Client: My target is an acylphosphatase from Alphaproteobacteria: MTDEVITRHVLISGRVQGVGYRAWCRREAEERGLSGWVRNRQNGDVEAVFSGPPEAVEAIILACRKGPGWARVDDVEIISDGAPIRGPFEMRATR

The starting antibody Fv is: VH: EVQLVESGGGLVQPGGSLKLSCAASGFTFSKYAMNWVRQAPGKGLEWVARIRVKLLLYDTYYADSVKDRFTISRDDSKNTAYLQMNNLKTEDTAVYYCARSGRIPGTNLDYWGQGTLVTVSS VL: QTVVTQEPSLTVSPGGTVTLTCGSSTGAVDEGHLANWVQQKPGQAPRGLIGSTSKRFSGTPARFSGSLLGGKAALTLSGVQPEDEAEYYCLLRVSPLPVFGGGTKLTVL

Co-folded model of the target and the binder:
Amino acid sequence: MTDEVITRHVLISGRVQGVGYRAWCRREAEERGLSGWVRNRQNGDVEAVFSGPPEAVEAIILACRKGPGWARVDDVEIISDGAPIRGPFEMRATR
Amino acid sequence: EVQLVESGGGLVQPGGSLKLSCAASGFTFSKYAMNWVRQAPGKGLEWVARIRVKLLLYDTYYADSVKDRFTISRDDSKNTAYLQMNNLKTEDTAVYYCARSGRIPGTNLDYWGQGTLVTVSS
Amino acid sequence: QTVVTQEPSLTVSPGGTVTLTCGSSTGAVDEGHLANWVQQKPGQAPRGLIGSTSKRFSGTPARFSGSLLGGKAALTLSGVQPEDEAEYYCLLRVSPLPVFGGGTKLTVL
């Protein structure tokens, strides 16, 4: 078991707003013990940052490809990595 | 040394089909998304298709101009990407390049092949 | 349909500084557009220069820099060399698909 923490910044596109995506994403992140945040973007994307053990971060990114039941996910783009984030997973204001 | 070598271009009649290959070497192929980009004679670049890595279940994406006619695929065991082109039109005449993009960020087209010419004419 | 717009042509003297821009018909360009810059010299295959707005790829000379400027992606060449005469394409992720601009023909006189 490693102490490694990775952080991934993702953009999620498709019919992903107004379908419970952020609440679903927070629940999935909490169940996996991840830190980070999720928010809507004005262009219609959902934006998220996941921080934690590599296998858990990779697992939630894969889960984001499907999303909650009413979502249609067209793309999940990992746009960068970053410094570790600690604390509870947050929902942030639309940017 | 990163290398991408395209093959399979040629002359074809409208309505015909071709399959292009992009043989990769000098890097861990399975960690990179692969893209096809084309350039019609005397024109600019047009992004055509992308196939993601296994983490994103090999998801595929297409420009509207080729959707439902072209299919991108990959074989990680052979370090090769493919573009199956069906129902070709004269507008598809171009040099076809393959280009890789990283996983993070997944859209950076850093290395390109030399291209293969596809000519569609009646 | 999203249009990605670049200056059709620009001219710069050797040793000079020039900035190429890349705009989107859908609004301001930001970091989520992941701007790429691609160089193509006459008769040659394209070569990637910069991705993620400002990150130089391996082998990209330091005189090339990428940024966001005035709601557009920008490629700045400082101390331009004769071999920089080429066509420069930007590529933007205009959710969800990447779209190339029309290219800027840079002439070095």

Where do they meet?

Consultant: At strands carrying the target's acidic Asp45, Asp75 and Glu77, basic Arg41, and hydrophobic Leu11, Ile78 and Ile79, beside a helix bearing Ile61, Leu62 and Arg65. Numbering is sequential along each chain, without an antibody scheme. All structures and binding effects here are computed, not measured.

Client: What do heavy-chain leucine 57 to valine and glycine 106 to methionine do?

Consultant: Predicted binding is essentially unchanged, so the start remains our reference, the best design so far. In CDR-H2, the shorter Val57 keeps target Arg65 but loses Leu62. In CDR-H3, Met106 gives up backbone hydrogen bonds to target Glu77 and Ile78. The contacts don't explain this tolerance.

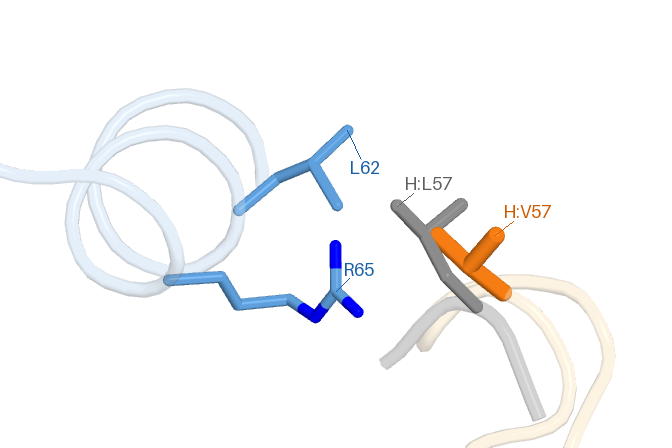
Heavy-chain leucine 57 to valine near target Leu62 and Arg65, with the old side chain gray, the new orange and target residues blue. Throughout, dashed lines are the polar contacts of just the one model drawn; some don't hold up in repeat predictions, and the text doesn't count them.

Client: And heavy-chain arginine 52 to leucine with aspartate 59 to glutamate?

Consultant: Predicted affinity decreases sharply. In the reference, Arg52 forms salt bridges with target Asp75 and Glu77, and Asp59 with target Arg65. The variant cannot be placed reliably, perhaps because leucine leaves those acids without a partner.

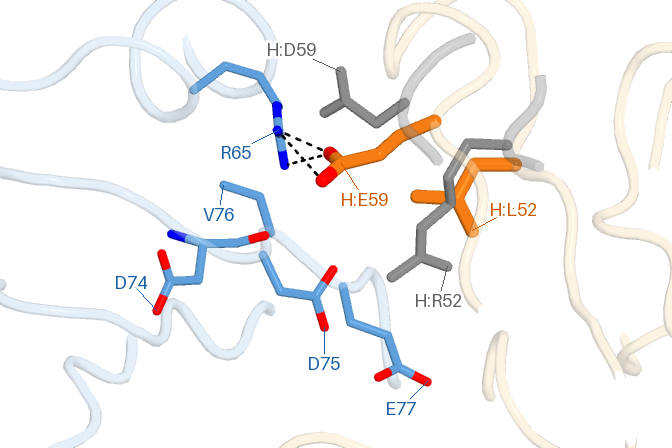
Heavy-chain arginine 52 to leucine and aspartate 59 to glutamate, with target Arg65, Asp75 and Glu77.

Client: What about heavy-chain arginine 52 to isoleucine and leucine 57 to aspartate?

Consultant: That is expected to hurt badly. Isoleucine cannot form Arg52's salt bridges, and aspartate probably suits target Leu62 less than leucine does. The new contacts are uncertain.

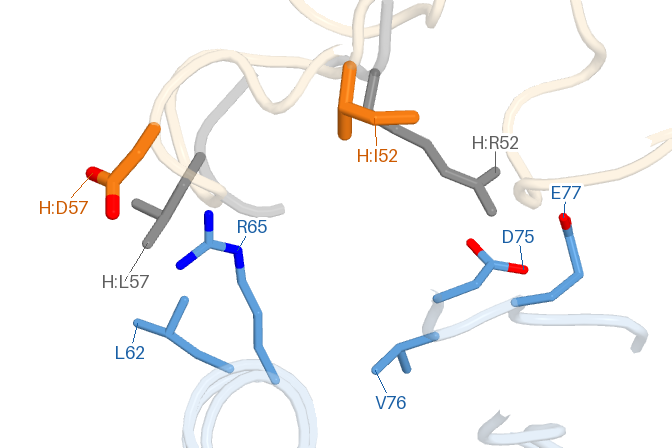
Heavy-chain arginine 52 to isoleucine and leucine 57 to aspartate, overlaid on the reference pose with target Leu62, Asp75 and Glu77.

Client: How about light-chain leucine 34 to valine and arginine 93 to histidine?

Consultant: Predicted binding is greatly reduced, with no dependable pose. In the reference, Leu34 rests against target Glu77 and Ile79, while Arg93 in CDR-L3 pairs with target Asp45 and Asp75. Both replacements are shorter, and histidine is mostly neutral, so reach and charge may matter.

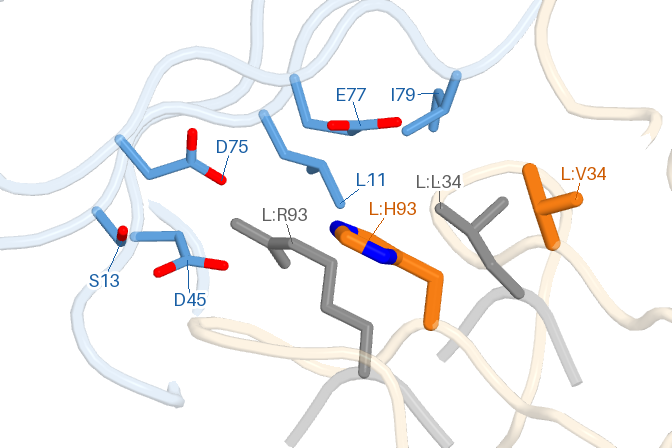
Light-chain leucine 34 to valine and arginine 93 to histidine, with target Asp45, Asp75, Glu77 and Ile79.

Client: Heavy-chain arginine 52 to glutamine with leucine 57 to glycine?

Consultant: These are expected to reduce affinity. The pose is unresolved, but glutamine offers the target's acids no charge, and glycine has no side chain to lay against target Leu62 and Arg65.

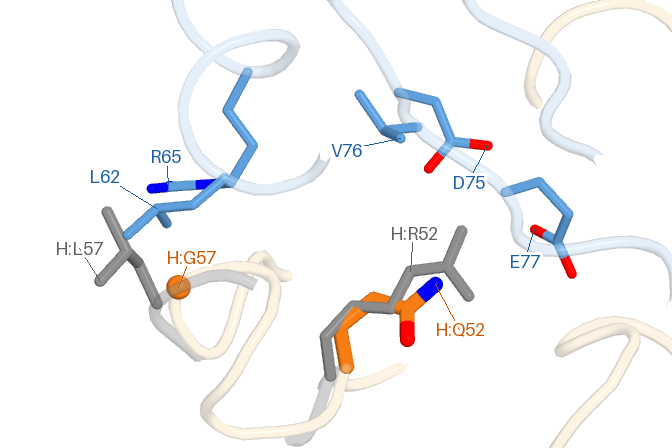
Heavy-chain arginine 52 to glutamine and leucine 57 to glycine, with target Leu62, Arg65, Asp75 and Glu77.

Client: And heavy-chain arginine 52 to lysine with leucine 55 to phenylalanine?

Consultant: This round is predicted to boost binding greatly and becomes the reference. Lys52 keeps the salt bridge to target Asp75 and hydrogen-bonds to the target's Val76 backbone. Where Leu55 only grazes the surface, Phe55 settles against target Glu58, Ile61 and Ile78. Retained charge plus fuller packing may explain it, though neither change is isolated.

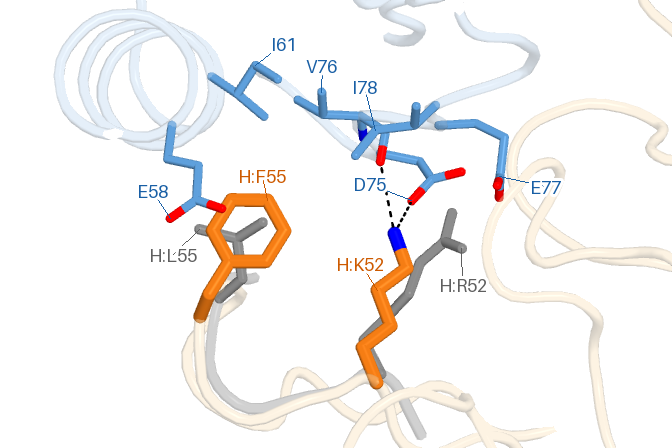
Heavy-chain arginine 52 to lysine and leucine 55 to phenylalanine, with target Glu58, Ile61, Asp75, Val76 and Ile78.

Client: What of light-chain glutamate 31 to isoleucine and glycine 32 to tryptophan?

Consultant: Predicted affinity decreases. In CDR-L1, Trp32 covers target His9, Leu11, Arg41, Glu47 and Ile79, far beyond glycine's reach, but Ile31 forfeits a salt bridge to target Arg41. That loss, or the ring's bulk, may outweigh the added packing.

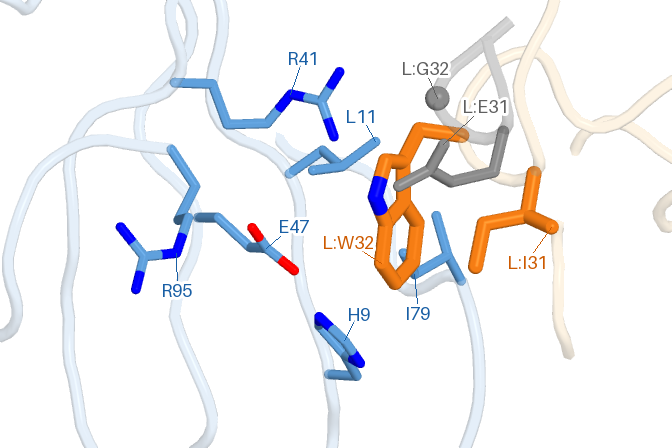
Light-chain glutamate 31 to isoleucine and glycine 32 to tryptophan, with target His9, Leu11 and Arg41.

Client: Heavy-chain leucine 56 to phenylalanine with light-chain glycine 32 to leucine?

Consultant: Predicted affinity increases substantially, and both changes enter the reference. Two marginal contacts fill out: Phe56 nestles against target Ile61, Val76 and Ile78, and Leu32 against target Leu11 and Arg41. Burying this largely hydrophobic surface plausibly outweighs light-chain Arg93 losing its bridge to target Asp75.

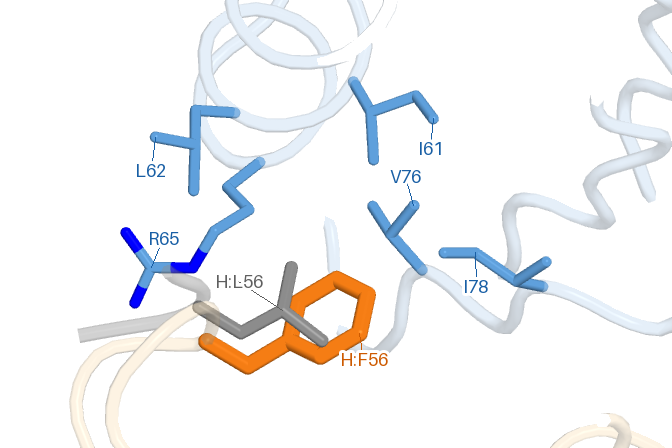
Heavy-chain leucine 56 to phenylalanine, with target Ile61, Val76 and Ile78.

Client: What about heavy-chain phenylalanine 56 to leucine with light-chain arginine 93 to histidine?

Consultant: That is predicted to diminish binding severely. Leu56 merely brushes target Ile61, vacating the ring's patch. His93 lies against target Glu77, without arginine's hold on target Leu11 and Asp45. Either loss could contribute.

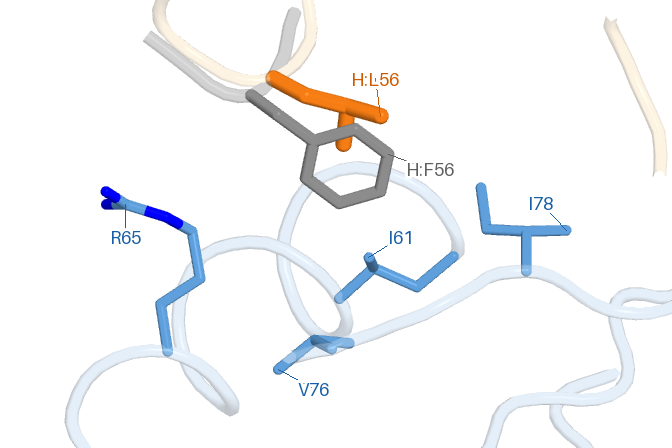
Heavy-chain phenylalanine 56 to leucine, with target Ile61, Val76 and Ile78.

Client: And light-chain leucine 32 to aspartate with arginine 93 to leucine?

Consultant: Predicted binding is much reduced, and no trustworthy pose emerges. Aspartate is probably a poor partner for target Leu11, and Leu93 cannot form a salt bridge with target Asp45.

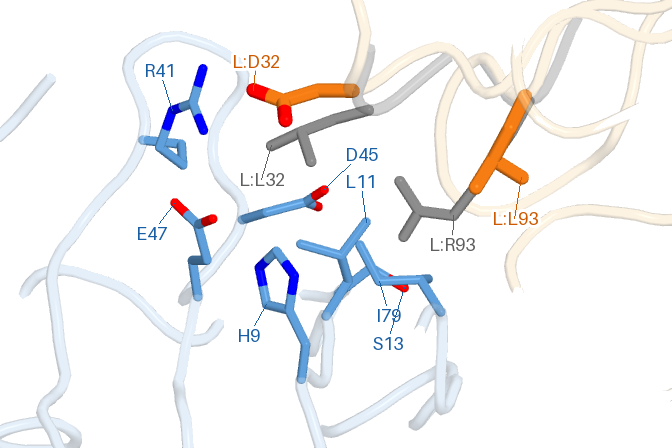
Light-chain leucine 32 to aspartate and arginine 93 to leucine, overlaid on the reference pose with target Leu11, Arg41 and Asp45.

Client: Heavy-chain phenylalanine 56 to valine and leucine 57 to tyrosine?

Consultant: These are expected to hurt considerably. Tyr57 leans on target Arg65 just as leucine does, but Val56 no longer reaches target Ile61, Val76 and Ile78. The missing phenylalanine seems the likelier cause.

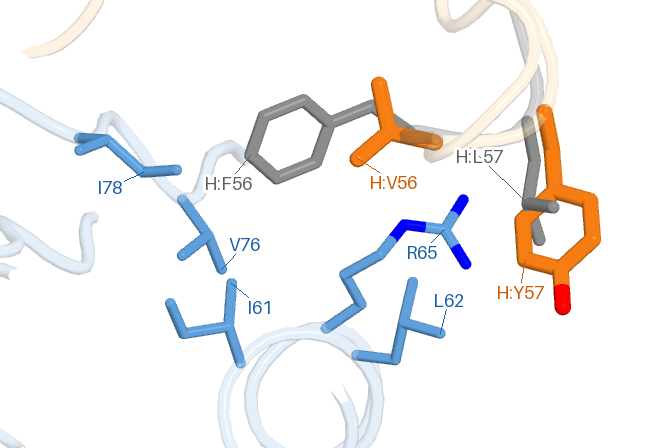
Heavy-chain phenylalanine 56 to valine and leucine 57 to tyrosine, with target Ile61, Arg65, Val76 and Ile78.

Client: How do heavy-chain lysine 52 to leucine and phenylalanine 56 to isoleucine fare?

Consultant: Predicted affinity decreases steeply. Lys52 bridges target Asp75 and Glu77 in this reference, whereas Leu52 finds no lasting partner. Ile56 meets target Arg65 instead of the hydrophobic patch. Hydrophobicity alone apparently cannot replace the charge and the ring.

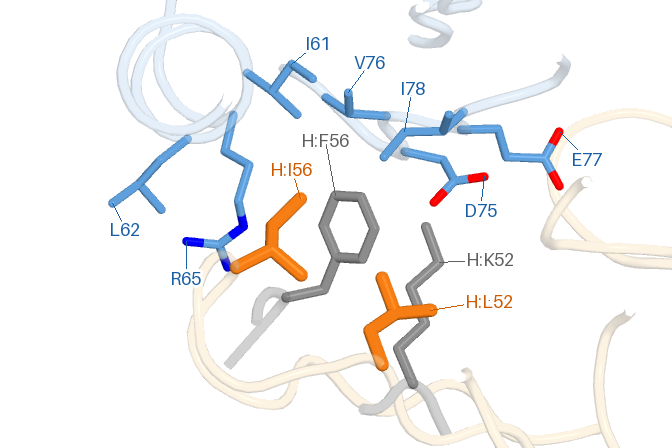
Heavy-chain lysine 52 to leucine and phenylalanine 56 to isoleucine, with target Ile61, Arg65, Asp75 and Glu77.

Client: Heavy-chain isoleucine 104 to valine with light-chain serine 95 to lysine?

Consultant: This round is expected to reduce affinity. The smaller Val104 keeps target Ile78 and Ile79 but loses Arg8 and Ser80. Lys95 replaces serine's hydrogen bond to target Asp45 with a salt bridge and reaches the target's Asn43 backbone. Those polar gains may not repay the cost of shedding water and losing packing.

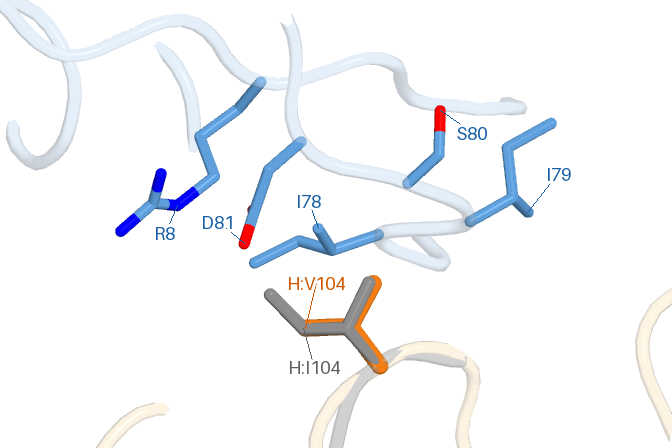
Heavy-chain isoleucine 104 to valine, with target Arg8, Ile78, Ile79 and Ser80.

Client: And heavy-chain phenylalanine 55 to aspartate with isoleucine 104 to phenylalanine?

Consultant: Predicted binding is about the same, so the reference stays. Asp55 largely withdraws from target Glu58, Ile61 and Leu62, while Phe104 keeps isoleucine's partners. Either the ring at 55 is dispensable here or Phe104 compensates; the contacts don't settle it.

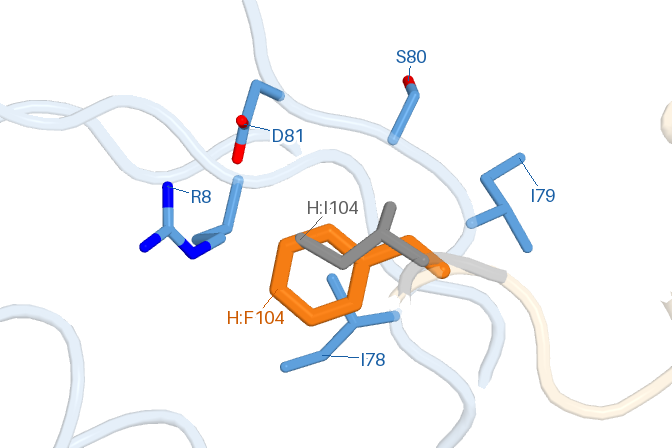
Heavy-chain isoleucine 104 to phenylalanine, with target Arg8, Ile78, Ile79 and Ser80.

Client: What about heavy-chain valine 53 to glutamate and glycine 102 to alanine?

Consultant: They are expected to enhance affinity, and both join the reference. Neither position steadily touches the target, before or after. However, target Glu77 gains a salt bridge from heavy-chain Arg50 and a hydrogen bond from the heavy-chain Thr107 backbone, suggesting an indirect effect on loop shape.

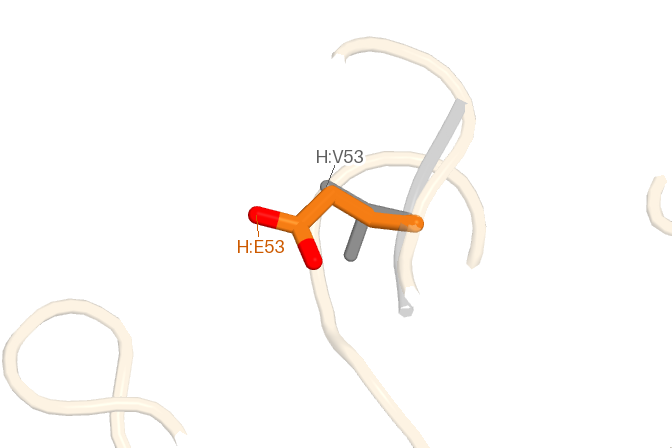
Heavy-chain valine 53 to glutamate, with no target residue near enough to draw.

Client: Heavy-chain isoleucine 104 to leucine and proline 105 to alanine?

Consultant: Predicted affinity holds roughly level, and neither is kept. Leu104 retains target Ser80 but loses Ile78 and Ile79. Ala105 trades proline's contact with target Ile79 for a backbone-to-backbone hydrogen bond with target Ile78, which may offset the lost packing.

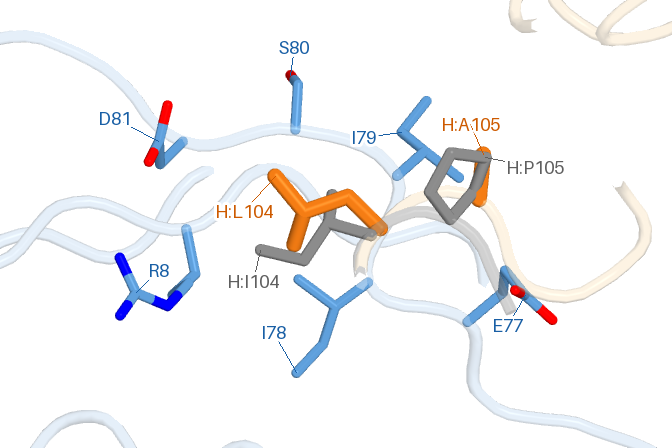
Heavy-chain isoleucine 104 to leucine and proline 105 to alanine, with target Ile78, Ile79 and Ser80.

Client: How about light-chain leucine 32 to isoleucine and arginine 93 to phenylalanine?

Consultant: They are predicted to diminish binding greatly, leaving the pose in doubt. Phenylalanine lacks arginine's charge for target Asp45, and isoleucine's branching may fit target Leu11 and Arg41 less well.

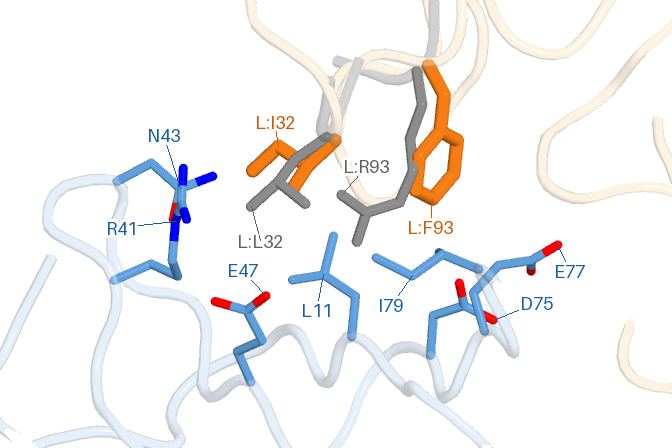
Light-chain leucine 32 to isoleucine and arginine 93 to phenylalanine, with target Leu11, Arg41 and Glu77.

Client: And heavy-chain leucine 57 to glutamine with light-chain proline 96 to glutamine?

Consultant: Predicted binding is effectively unchanged, so the reference stands. Gln57 stays against target Arg65 and adds a hydrogen bond, while Gln96 keeps target Asp75 and adds Ser13. Lost hydrogen bonds from heavy-chain Thr107 and light-chain Ser95 may cancel those gains.

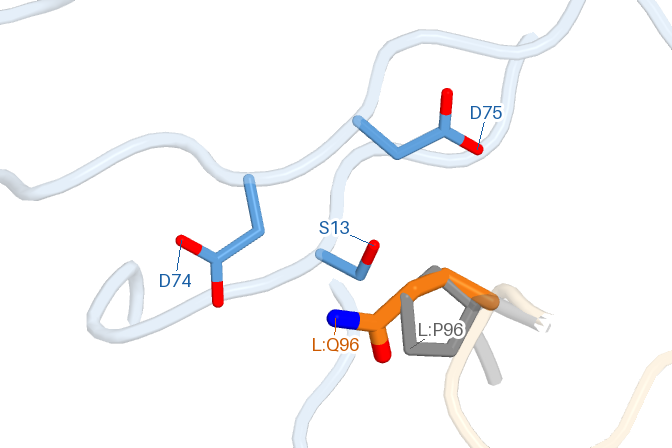
Light-chain proline 96 to glutamine, with target Ser13, Asp74 and Asp75.

Client: Which design ranks highest overall?

Consultant: The one carrying heavy-chain Lys52, Glu53, Phe55, Phe56 and Ala102 with light-chain Leu32. Its predicted binding is greatly improved over the start, and its interface is modelled confidently. Its sequence is: VH: EVQLVESGGGLVQPGGSLKLSCAASGFTFSKYAMNWVRQAPGKGLEWVARIKEKFFLYDTYYADSVKDRFTISRDDSKNTAYLQMNNLKTEDTAVYYCARSARIPGTNLDYWGQGTLVTVSS VL: QTVVTQEPSLTVSPGGTVTLTCGSSTGAVDELHLANWVQQKPGQAPRGLIGSTSKRFSGTPARFSGSLLGGKAALTLSGVQPEDEAEYYCLLRVSPLPVFGGGTKLTVL

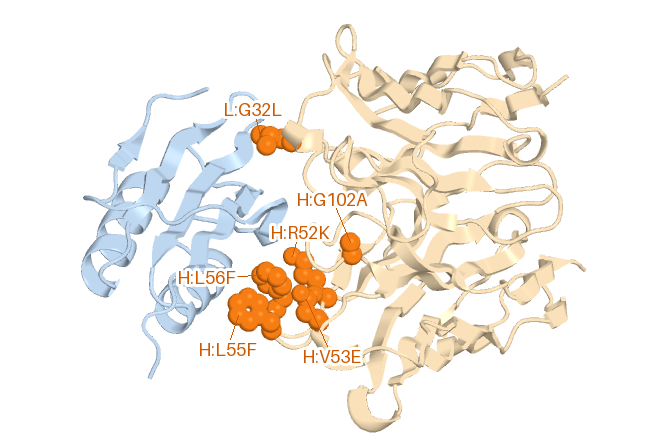
The final complex, with the target pale blue, the binder pale orange and side chains differing from the start as orange spheres.

Client: So what does this target want from a binder?

Consultant: The predictions favor positive charges facing its acids: heavy-chain Lys52 at target Asp75 and Glu77, supported by heavy-chain Arg50, and light-chain Arg93 at target Asp45. Conversely, heavy-chain Asp59 and light-chain Asp30 pair with target Arg65 and Arg41, respectively.

They also favor hydrophobic cover: an aromatic ring at heavy-chain 56 against target Ile61, Val76 and Ile78, leucine at light-chain 32 against target Leu11, and a sizeable nonpolar residue at heavy-chain 104. Heavy-chain Phe55 adds packing on the target helix but may be replaceable, and heavy-chain 57 tolerates valine or glutamine.

They argue against neutral residues at heavy-chain 52 or light-chain 93, and smaller aliphatic ones at heavy-chain 56. Because the changes come in pairs, these preferences are inferences, firmest where several rounds agree.